# Shaping a minibinder against a PaaI family thioesterase

A lysine with a long, positively charged side chain sits on a loop of our target, a PaaI family thioesterase from Achromobacter. Beside it are a glutamine and a set of strands carrying both greasy and polar residues.

The target sequence: MYRNQQTGWAAQHKAALDRLAAGGGKPDIARPDQIAGMTGLQILHAMMAGELPYPPMNGTMNMTLAEADAGWAVFIGLPELRHCNPFGTIHGGWFSALLDSALGCAIQSALAQGRTYTTVELSVNIVRAASPSTGPLRAAATLVHNGKQIATAQARVEDENGKLYAHASTTCMVFDRRD

The starting binder, 94 residues long: SLIKMEDGKLTFNRDENGLLTEIEVNVTYALKPGLTEEQKEAVRQDIKQDIKEDVAVLKEVAKRHPTLGSVTVTVKATLKFADGTTETYTESAN

This is the structural model for those sequences.
């Protein structure tokens, strides 16, 4: 499997993983006491710093949260042979996981303390085939609507040359965490 | 915060062929006790505005799904006051 180690995005992917390791971060489920008192953005930043667990699926898909700010999130992935269909292109499910991760984080980044969300609708359009030789791909997501009970976001997957591979939108229910 | 969500559901209703027919939101908010009348009125106006915005957004969401025609979008919010009375606000569009 070939990876372009001279690109900024391959370096960004590695730097994000190095920050997780440096902070002692592990793949796991965050406990309620670990996130108590935190806004959605604080949770994302703590996860990126390795101070909270990060999603176990990130390792399976070789993707990670690379950037987050209020209403904005970027997941970066380096797809590999193990993410291909049997004809050598990257599986649509891999794109969907990358996009859903970015979309959810964009919504999470705007949530007040004690608020959470669940995805109710995810719509994905794949518009360009990729392979392991394509190199790093980024899903950049932006919040579109942040209501009291409904949030929506949109995202695009691009390579470093600006080519579009996929785009998506999500609709999530937003609610208070049960205590 | 002046309110707390007590219950909420967002549903995409589809016909037997999987085509979207309706997007439906039902939510209940409990208002904190001890609010002034000005605070209660501010909550009412904030909710009325929020559900109008939700309907507009959900109409755009509906366009991204297979449908045989128009999709009904309904957002209903119920406010429960500390004295146990309720008020329900509904916005809908096709």
């Amino acid at each position: 499997m070939y990876r372009n180690q001279q690109t900024g995005w391959a370096a960004q992917h590695k730097a994000a993983l190095d920050r997780l390791a440096a902070g002692g971060g592990k793949p796991d489920i965050a406990r309620p006491d670990q996130i108590a008192g935190m806004t959605g953005l604080q949770i994302l930043h703590a996860m990126m710093a390795g101070e909270l667990p990060y999603p176990p699926m990130n390792g399976t898909m070789n993707m990670t949260l690379a950037e987050a700010d209020a209403g904005w999130a970027v997941f970066i992935g380096l797809p590999e042979l193990r993410h291909c269909n049997p004809f050598g292109t990257i599986h649509g499910g891999w794109f969907s996981a990358l996009l859903d991760s970015a979309l959810g984080c964009a919504i999470q980044s705007a949530l007040a303390q004690g608020r959470t969300y669940t995805t109710v609708e995810l719509s994905v359009n794949i518009v360009r085939a990729a392979s392991p030789s394509t190199g790093p791909l980024r899903a950049a997501a932006t919040l579109v609507h942040n209501g009291k009970q409904i949030a929506t976001a949109q995202a695009r997957v691009e390579d470093e040359n600006g080519k579009l591979y996929a785009h998506a939108s999500t609709t999530c229910m937003v609610f208070d965490r049960r205590d | 915060s002046l309110i707390k969500m007590e219950d909420g559901k967002l549903t995409f209703n589809r016909d037997e062929n999987g085509l979207l027919t309706e997007i439906e939101v039902n939510v209940t908010y409990a208002l904190k006790p001890g609010l002034t009348e000005e605070q209660k009125e501010a909550v009412r106006q904030d909710i009325k505005q929020d559900i109008k915005e939700d309907v507009a957004v959900l109409k755009e969401v509906a366009k991204r799904h297979p449908t045989l025609g128009s999709v009904t979008v309904t957002v209903k919010a119920t406010l429960k006051f500390a004295d146990g009375t309720t008020e329900t606000y509904t916005e809908s569009a096709n």

Every structure and every effect on binding here is a computer prediction, not a measurement. Each trial mutates the incumbent, the best design so far. Below, residues numbered above 100 are the target's, and the rest are the binder's.

1. Is Lys59Arg, at a helix position with no steady target contact, an upgrade over the starting design? No, it is predicted to be a large downgrade. The binder can no longer be placed on the target with confidence, which the contacts leave unexplained.

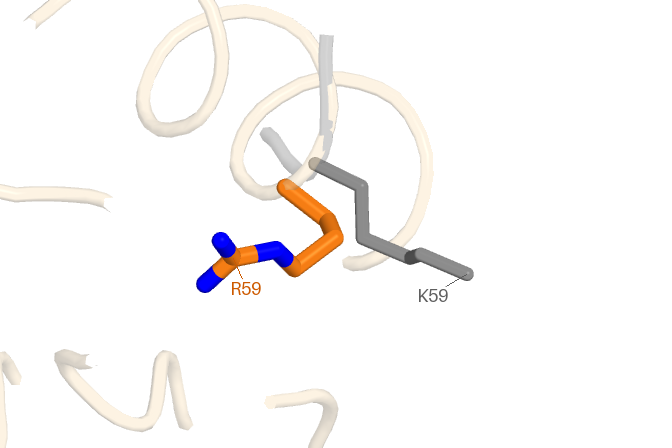
Lys59Arg, with the old side chain in gray and the new in orange; target residues, blue in close-ups, are too distant to appear. Here and below, any dashes link polar atoms that lie close in one sampled model; the text follows the consensus of the predictions, so the two can differ.

2. The helix's Asp50 rests against Lys148 and hydrogen-bonds to its backbone and to Gln149. Is Asp50Ser likely to strengthen binding? Yes, the prediction improves, and this becomes the incumbent. Serine loses the backbone bond but keeps the other contacts, while Asp54 trades its bond to Gln149's side chain for bonds to the backbone of Gln149 and Ile150. A small, neutral residue may let the helix settle better against the loop.

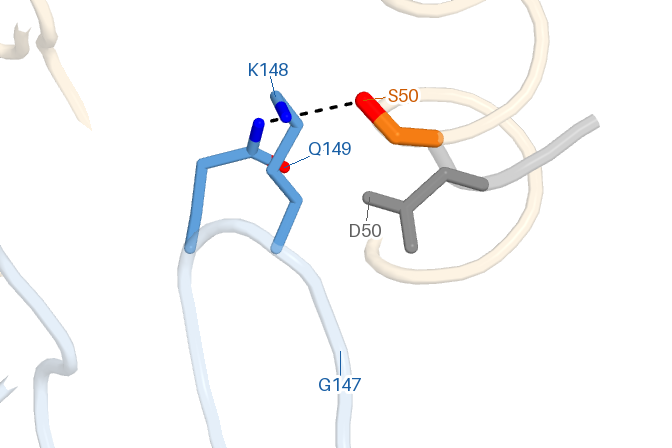
Asp50Ser beside the target's Gly147, Lys148 and Gln149.

3. On the binder's strands, Leu10 lies against Val120 and Met173, and Tyr29 touches Lys148 and hydrogen-bonds to Gln149. The helix's Ile51 grazes Gln149. Would Leu10Ala, Tyr29Phe and Ile51Trp together strengthen the grip? No, the modelled grip is far weaker. Ala10 keeps its partners and both new rings meet Gln149, but tyrosine's hydrogen bond is gone. The missing hydroxyl, the smaller alanine or the bulky tryptophan could each be responsible.

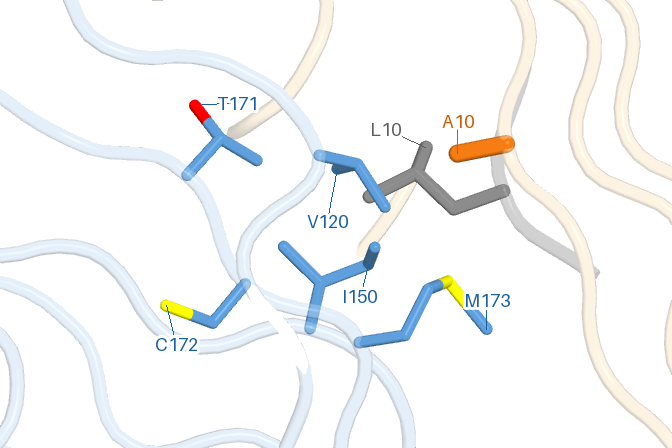
Leu10Ala near the target's Val120, Ile150 and Met173.

4. Would you expect Leu58Met, where the helix leans on Ile150, to help the binder engage? No, it is expected to hinder engagement. Methionine still reaches Ile150, but Val57 no longer does, and Arg64 loses its hydrogen bond to Ser169. Branched leucine may seat the helix better than flexible methionine.

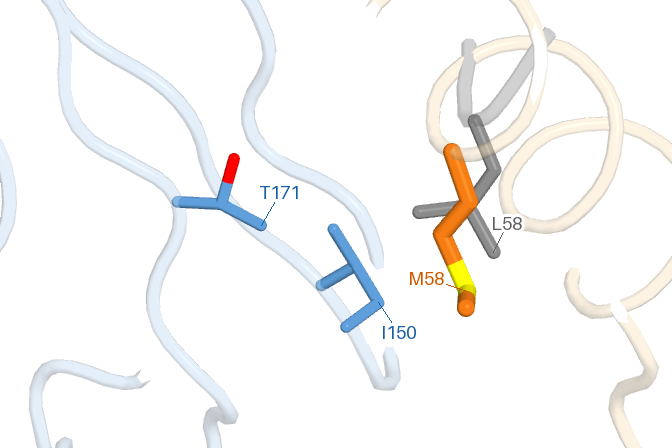
Leu58Met with the target's Ile150 and Thr171.

5. Val27, on the second strand, sits against Gln149. Is Val27Phe an upgrade over the incumbent? No, it is computed to be a steep downgrade. The ring reaches Met173 as well as Gln149, but Val57 and Leu58 both lose Ile150, suggesting that the added bulk displaces the helix.

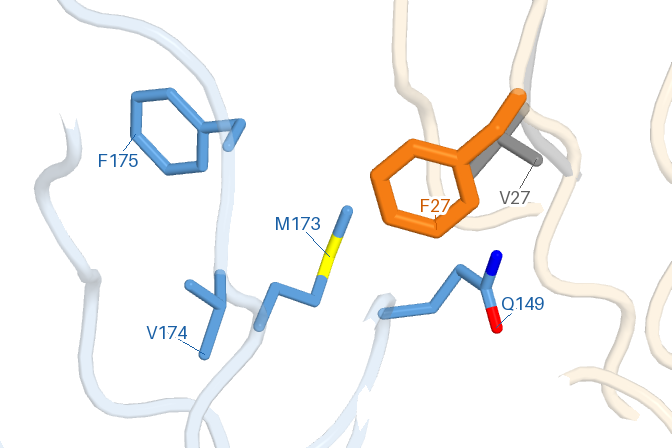
Val27Phe among the target's Gln149, Met173 and Phe175.

6. On the first strand, Ile3 brushes Lys148 and Lys4 rests on Asp176, while His65, in a loop, touches and hydrogen-bonds to Glu121. Are Ile3Met, Lys4Phe and His65Leu likely to strengthen binding? Yes, predicted binding improves, and all three carry forward. Met3 settles against Lys148, Phe4 spans Asp176 and Arg178, and Leu65 touches Glu121 without the hydrogen bond. Fuller packing along the strand may help, though this trial cannot assign individual credit.

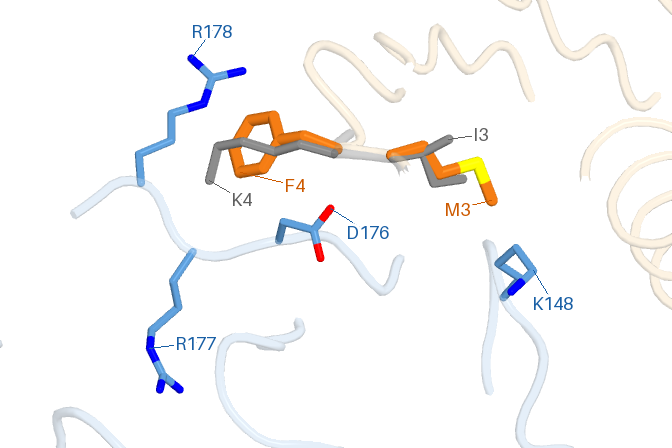
Lys4Phe and Ile3Met with the target's Lys148, Asp176 and Arg178.

7. Would Phe4Lys, which takes the ring off Asp176 and Arg178 and restores the original residue, tighten the grip? No, it weakens the predicted grip. Lysine only skims Asp176, Glu6 loses its backbone hydrogen bond to Arg178, and Arg64 loses its salt bridge to Glu121. The reversal isolates a contribution from Phe4, whose broad face probably steadies the strand against this target loop.

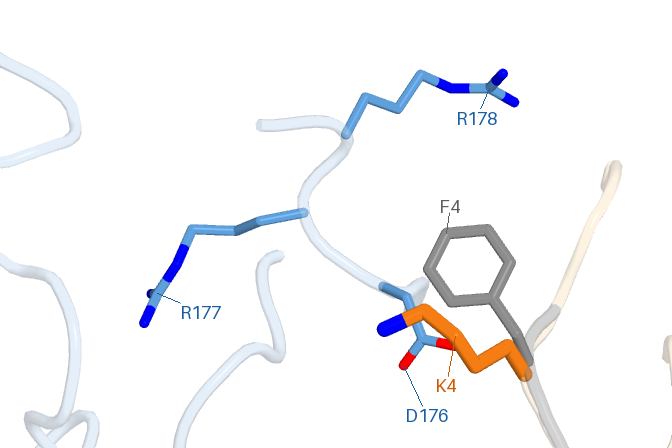
Phe4Lys beside the target's Asp176, Arg177 and Arg178.

8. Lys9 hardly reaches Met173, Leu10 covers Val120 and Met173, and Val57 meets His145. Would you expect Lys9Ile, Leu10Tyr and Val57Ser to help? No, modelled engagement suffers badly. Ile9 and Ser57 keep much the same contacts, while Tyr10 holds Val120 but exchanges Met173 for Thr171. A large, polar-tipped ring may suit this greasy patch poorly, but the other mutations could share the blame.

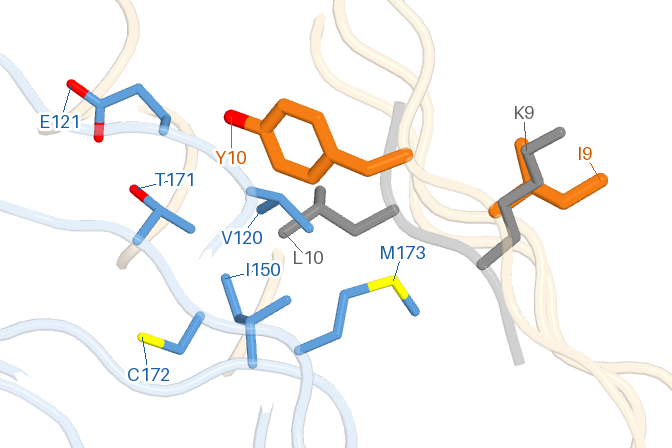
Leu10Tyr and Lys9Ile near the target's Val120, Thr171 and Met173.

9. Gly8, on the first strand, makes only glancing contact with Met173. Is Gly8Ile an upgrade? No, the prediction is a major downgrade. Isoleucine presses against Gln149, Met173 and Phe175, but Met3 loses Lys148, Phe4 loses Asp176 and Met5 loses Gln149. The new side chain seems to gain its contacts at the expense of the rest of the strand.

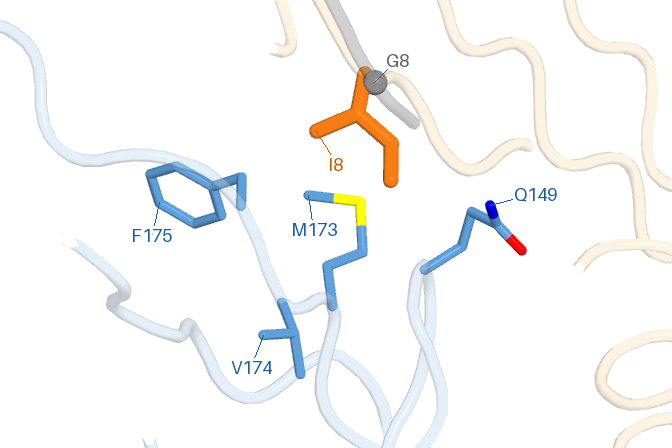
Gly8Ile with the target's Gln149, Met173 and Phe175.

10. Met5 nestles among Gln149, Met173 and Phe175, Phe12 covers Val120, Glu121 and Thr171, and Val25 skims Gln149 and Ile150. Are Met5Phe, Phe12Asn and Val25Ile likely to strengthen binding? No, predicted binding is much weaker. Phe5 touches Phe175 and Asp176 and keeps a backbone bond to the latter, but leaves Gln149 and Met173. Asn12 has no lasting contact, and Ile25 only brushes Ile150 and Met173. Lost hydrophobic packing is a plausible cause, though no mutation is isolated.

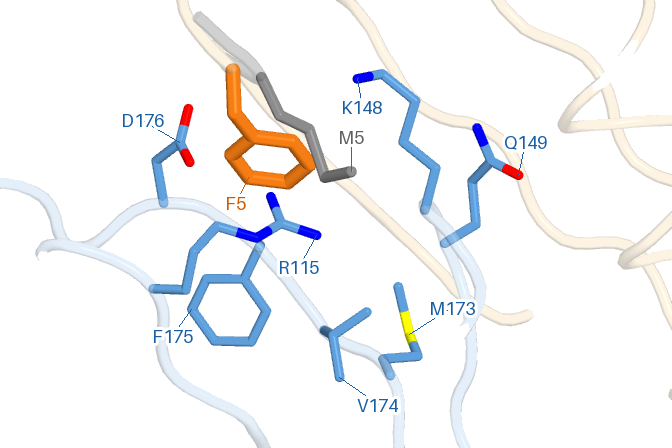
Met5Phe among the target's Gln149, Met173, Phe175 and Asp176.

11. The helix's Arg64 forms a salt bridge with Glu121 and hydrogen-bonds to Ser123, Ser169 and Thr171. Would Arg64His strengthen the grip? No, computed binding stays roughly where it was, and the incumbent remains. Histidine holds none of those contacts, so they may add little overall, perhaps because water satisfies these polar groups nearly as well.

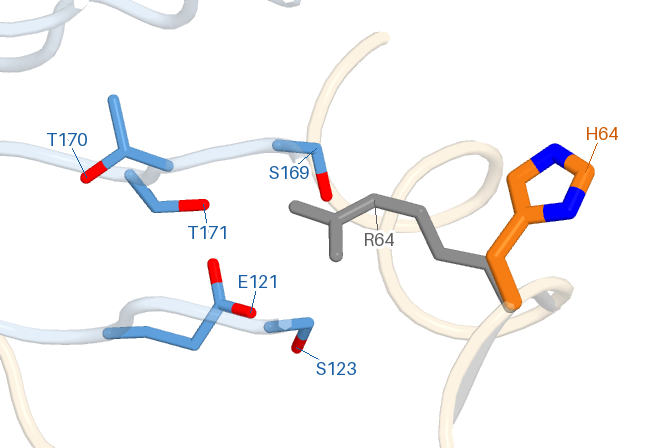
Arg64His near the target's Glu121, Ser123, Ser169 and Thr171.

12. Val25 lies on the second strand, just within reach of Gln149 and Ile150. Would you expect Val25His to help the binder engage? No, it is predicted to hinder engagement severely. Histidine meets both residues more fully, but Met5 and Leu10 lose Met173, and Ile47 loses Lys148. A polar ring here probably disrupts the surrounding packing.

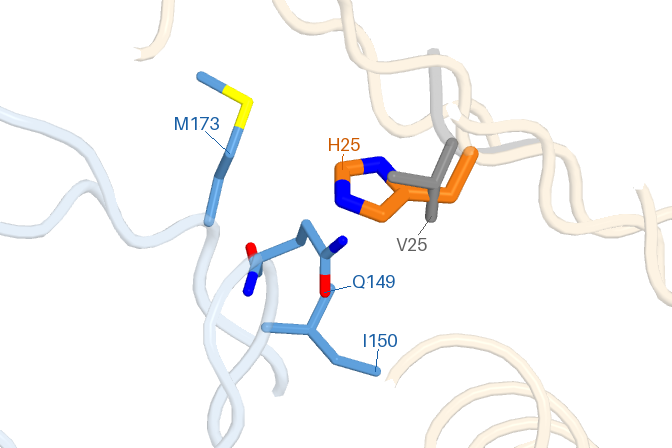
Val25His with the target's Gln149, Ile150 and Met173.

13. Is Lys9Arg, at a strand position that only grazes Met173, an upgrade? No, it is modelled as a sideways move and is not kept. Arginine's contact is just as faint, and preserving the charge at such a marginal position presumably changes little.

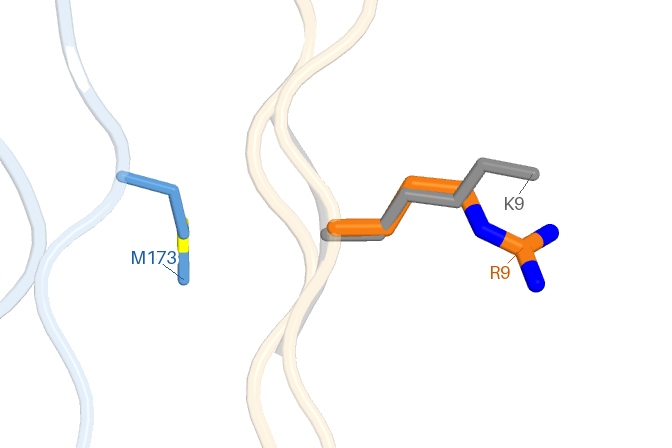
Lys9Arg beside the target's Met173.

14. Phe12 covers Val120, Glu121 and Thr171, Ser50 touches Lys148 and bonds to Gln149, and Arg64 holds its polar network around Glu121. Are Phe12Trp, Ser50Glu and Arg64Tyr likely to strengthen binding? No, computed binding weakens greatly. Trp12 bonds to Val120's backbone but leaves Thr171, Glu50 bonds to Lys148's backbone but leaves Gln149, and Tyr64 finds no steady partner. Asp54 also loses its hydrogen bond to His145. Returning an acid to position 50 is one suspect, given trial 2, but the effects cannot be separated.

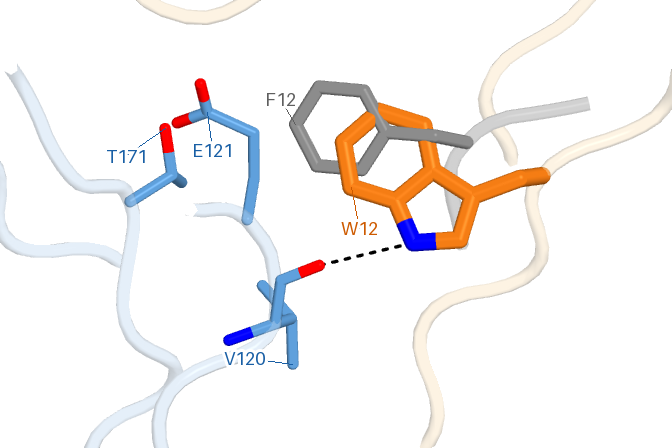
Phe12Trp with the target's Val120, Glu121 and Thr171.

15. Would Val57Ala, where the helix rests on His145, strengthen the grip? Yes, it strengthens predicted binding and is kept. Alanine still touches His145, while Asp54 gains packing against Gln149 and regains its bonds to the backbone of Gln149 and Ile150. The smaller side chain may let the helix sit closer.

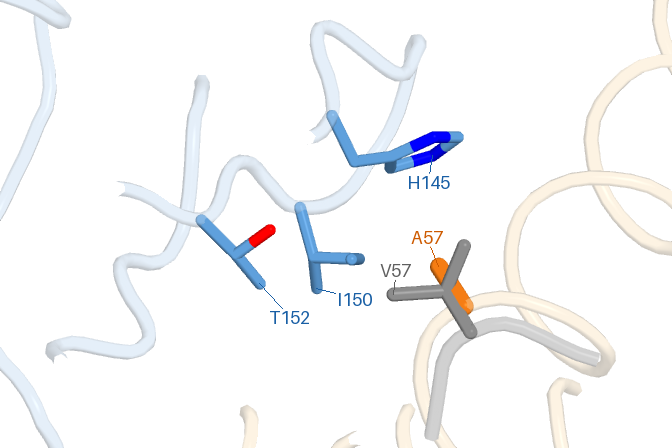
Val57Ala near the target's His145, Ile150 and Thr152.

The best design carries Ile3Met, Lys4Phe, Asp50Ser, Val57Ala and His65Leu. It is predicted to bind far better than the starting design, with a confidently modelled interface.

Its sequence: SLMFMEDGKLTFNRDENGLLTEIEVNVTYALKPGLTEEQKEAVRQDIKQSIKEDVAALKEVAKRLPTLGSVTVTVKATLKFADGTTETYTESAN

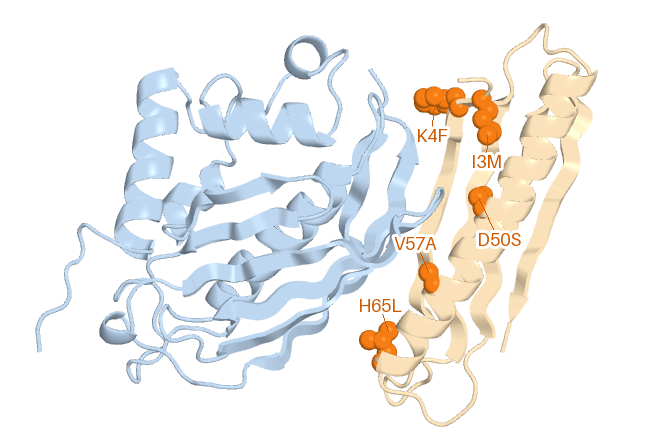
The final complex, with the target in pale blue, the binder in pale orange and the side chains that differ from the start as orange spheres.

What does this target want from a binder? Along the first strand, the predictions favor hydrophobic side chains: a ring at position 4 beside Asp176, Met5 against Met173 and Phe175, and Leu10 and Phe12 over Val120. Backbone hydrogen bonds from positions 5 and 6 tie that strand to Asp176 and Arg178.

On the helix, they favor a small, neutral serine at 50, alanine at 57 and leucine at 58, with Asp54 bonding to His145 and the backbone of Gln149 and Ile150. The best design also keeps Tyr29's hydrogen bond to Gln149 and Asp46's salt bridge to Lys148, though neither is tested alone. Arg64 appears replaceable despite its polar network.

The predictions argue against adding bulk at positions 8, 25 and 27, where each larger side chain tried gains contacts of its own while other binder residues lose theirs.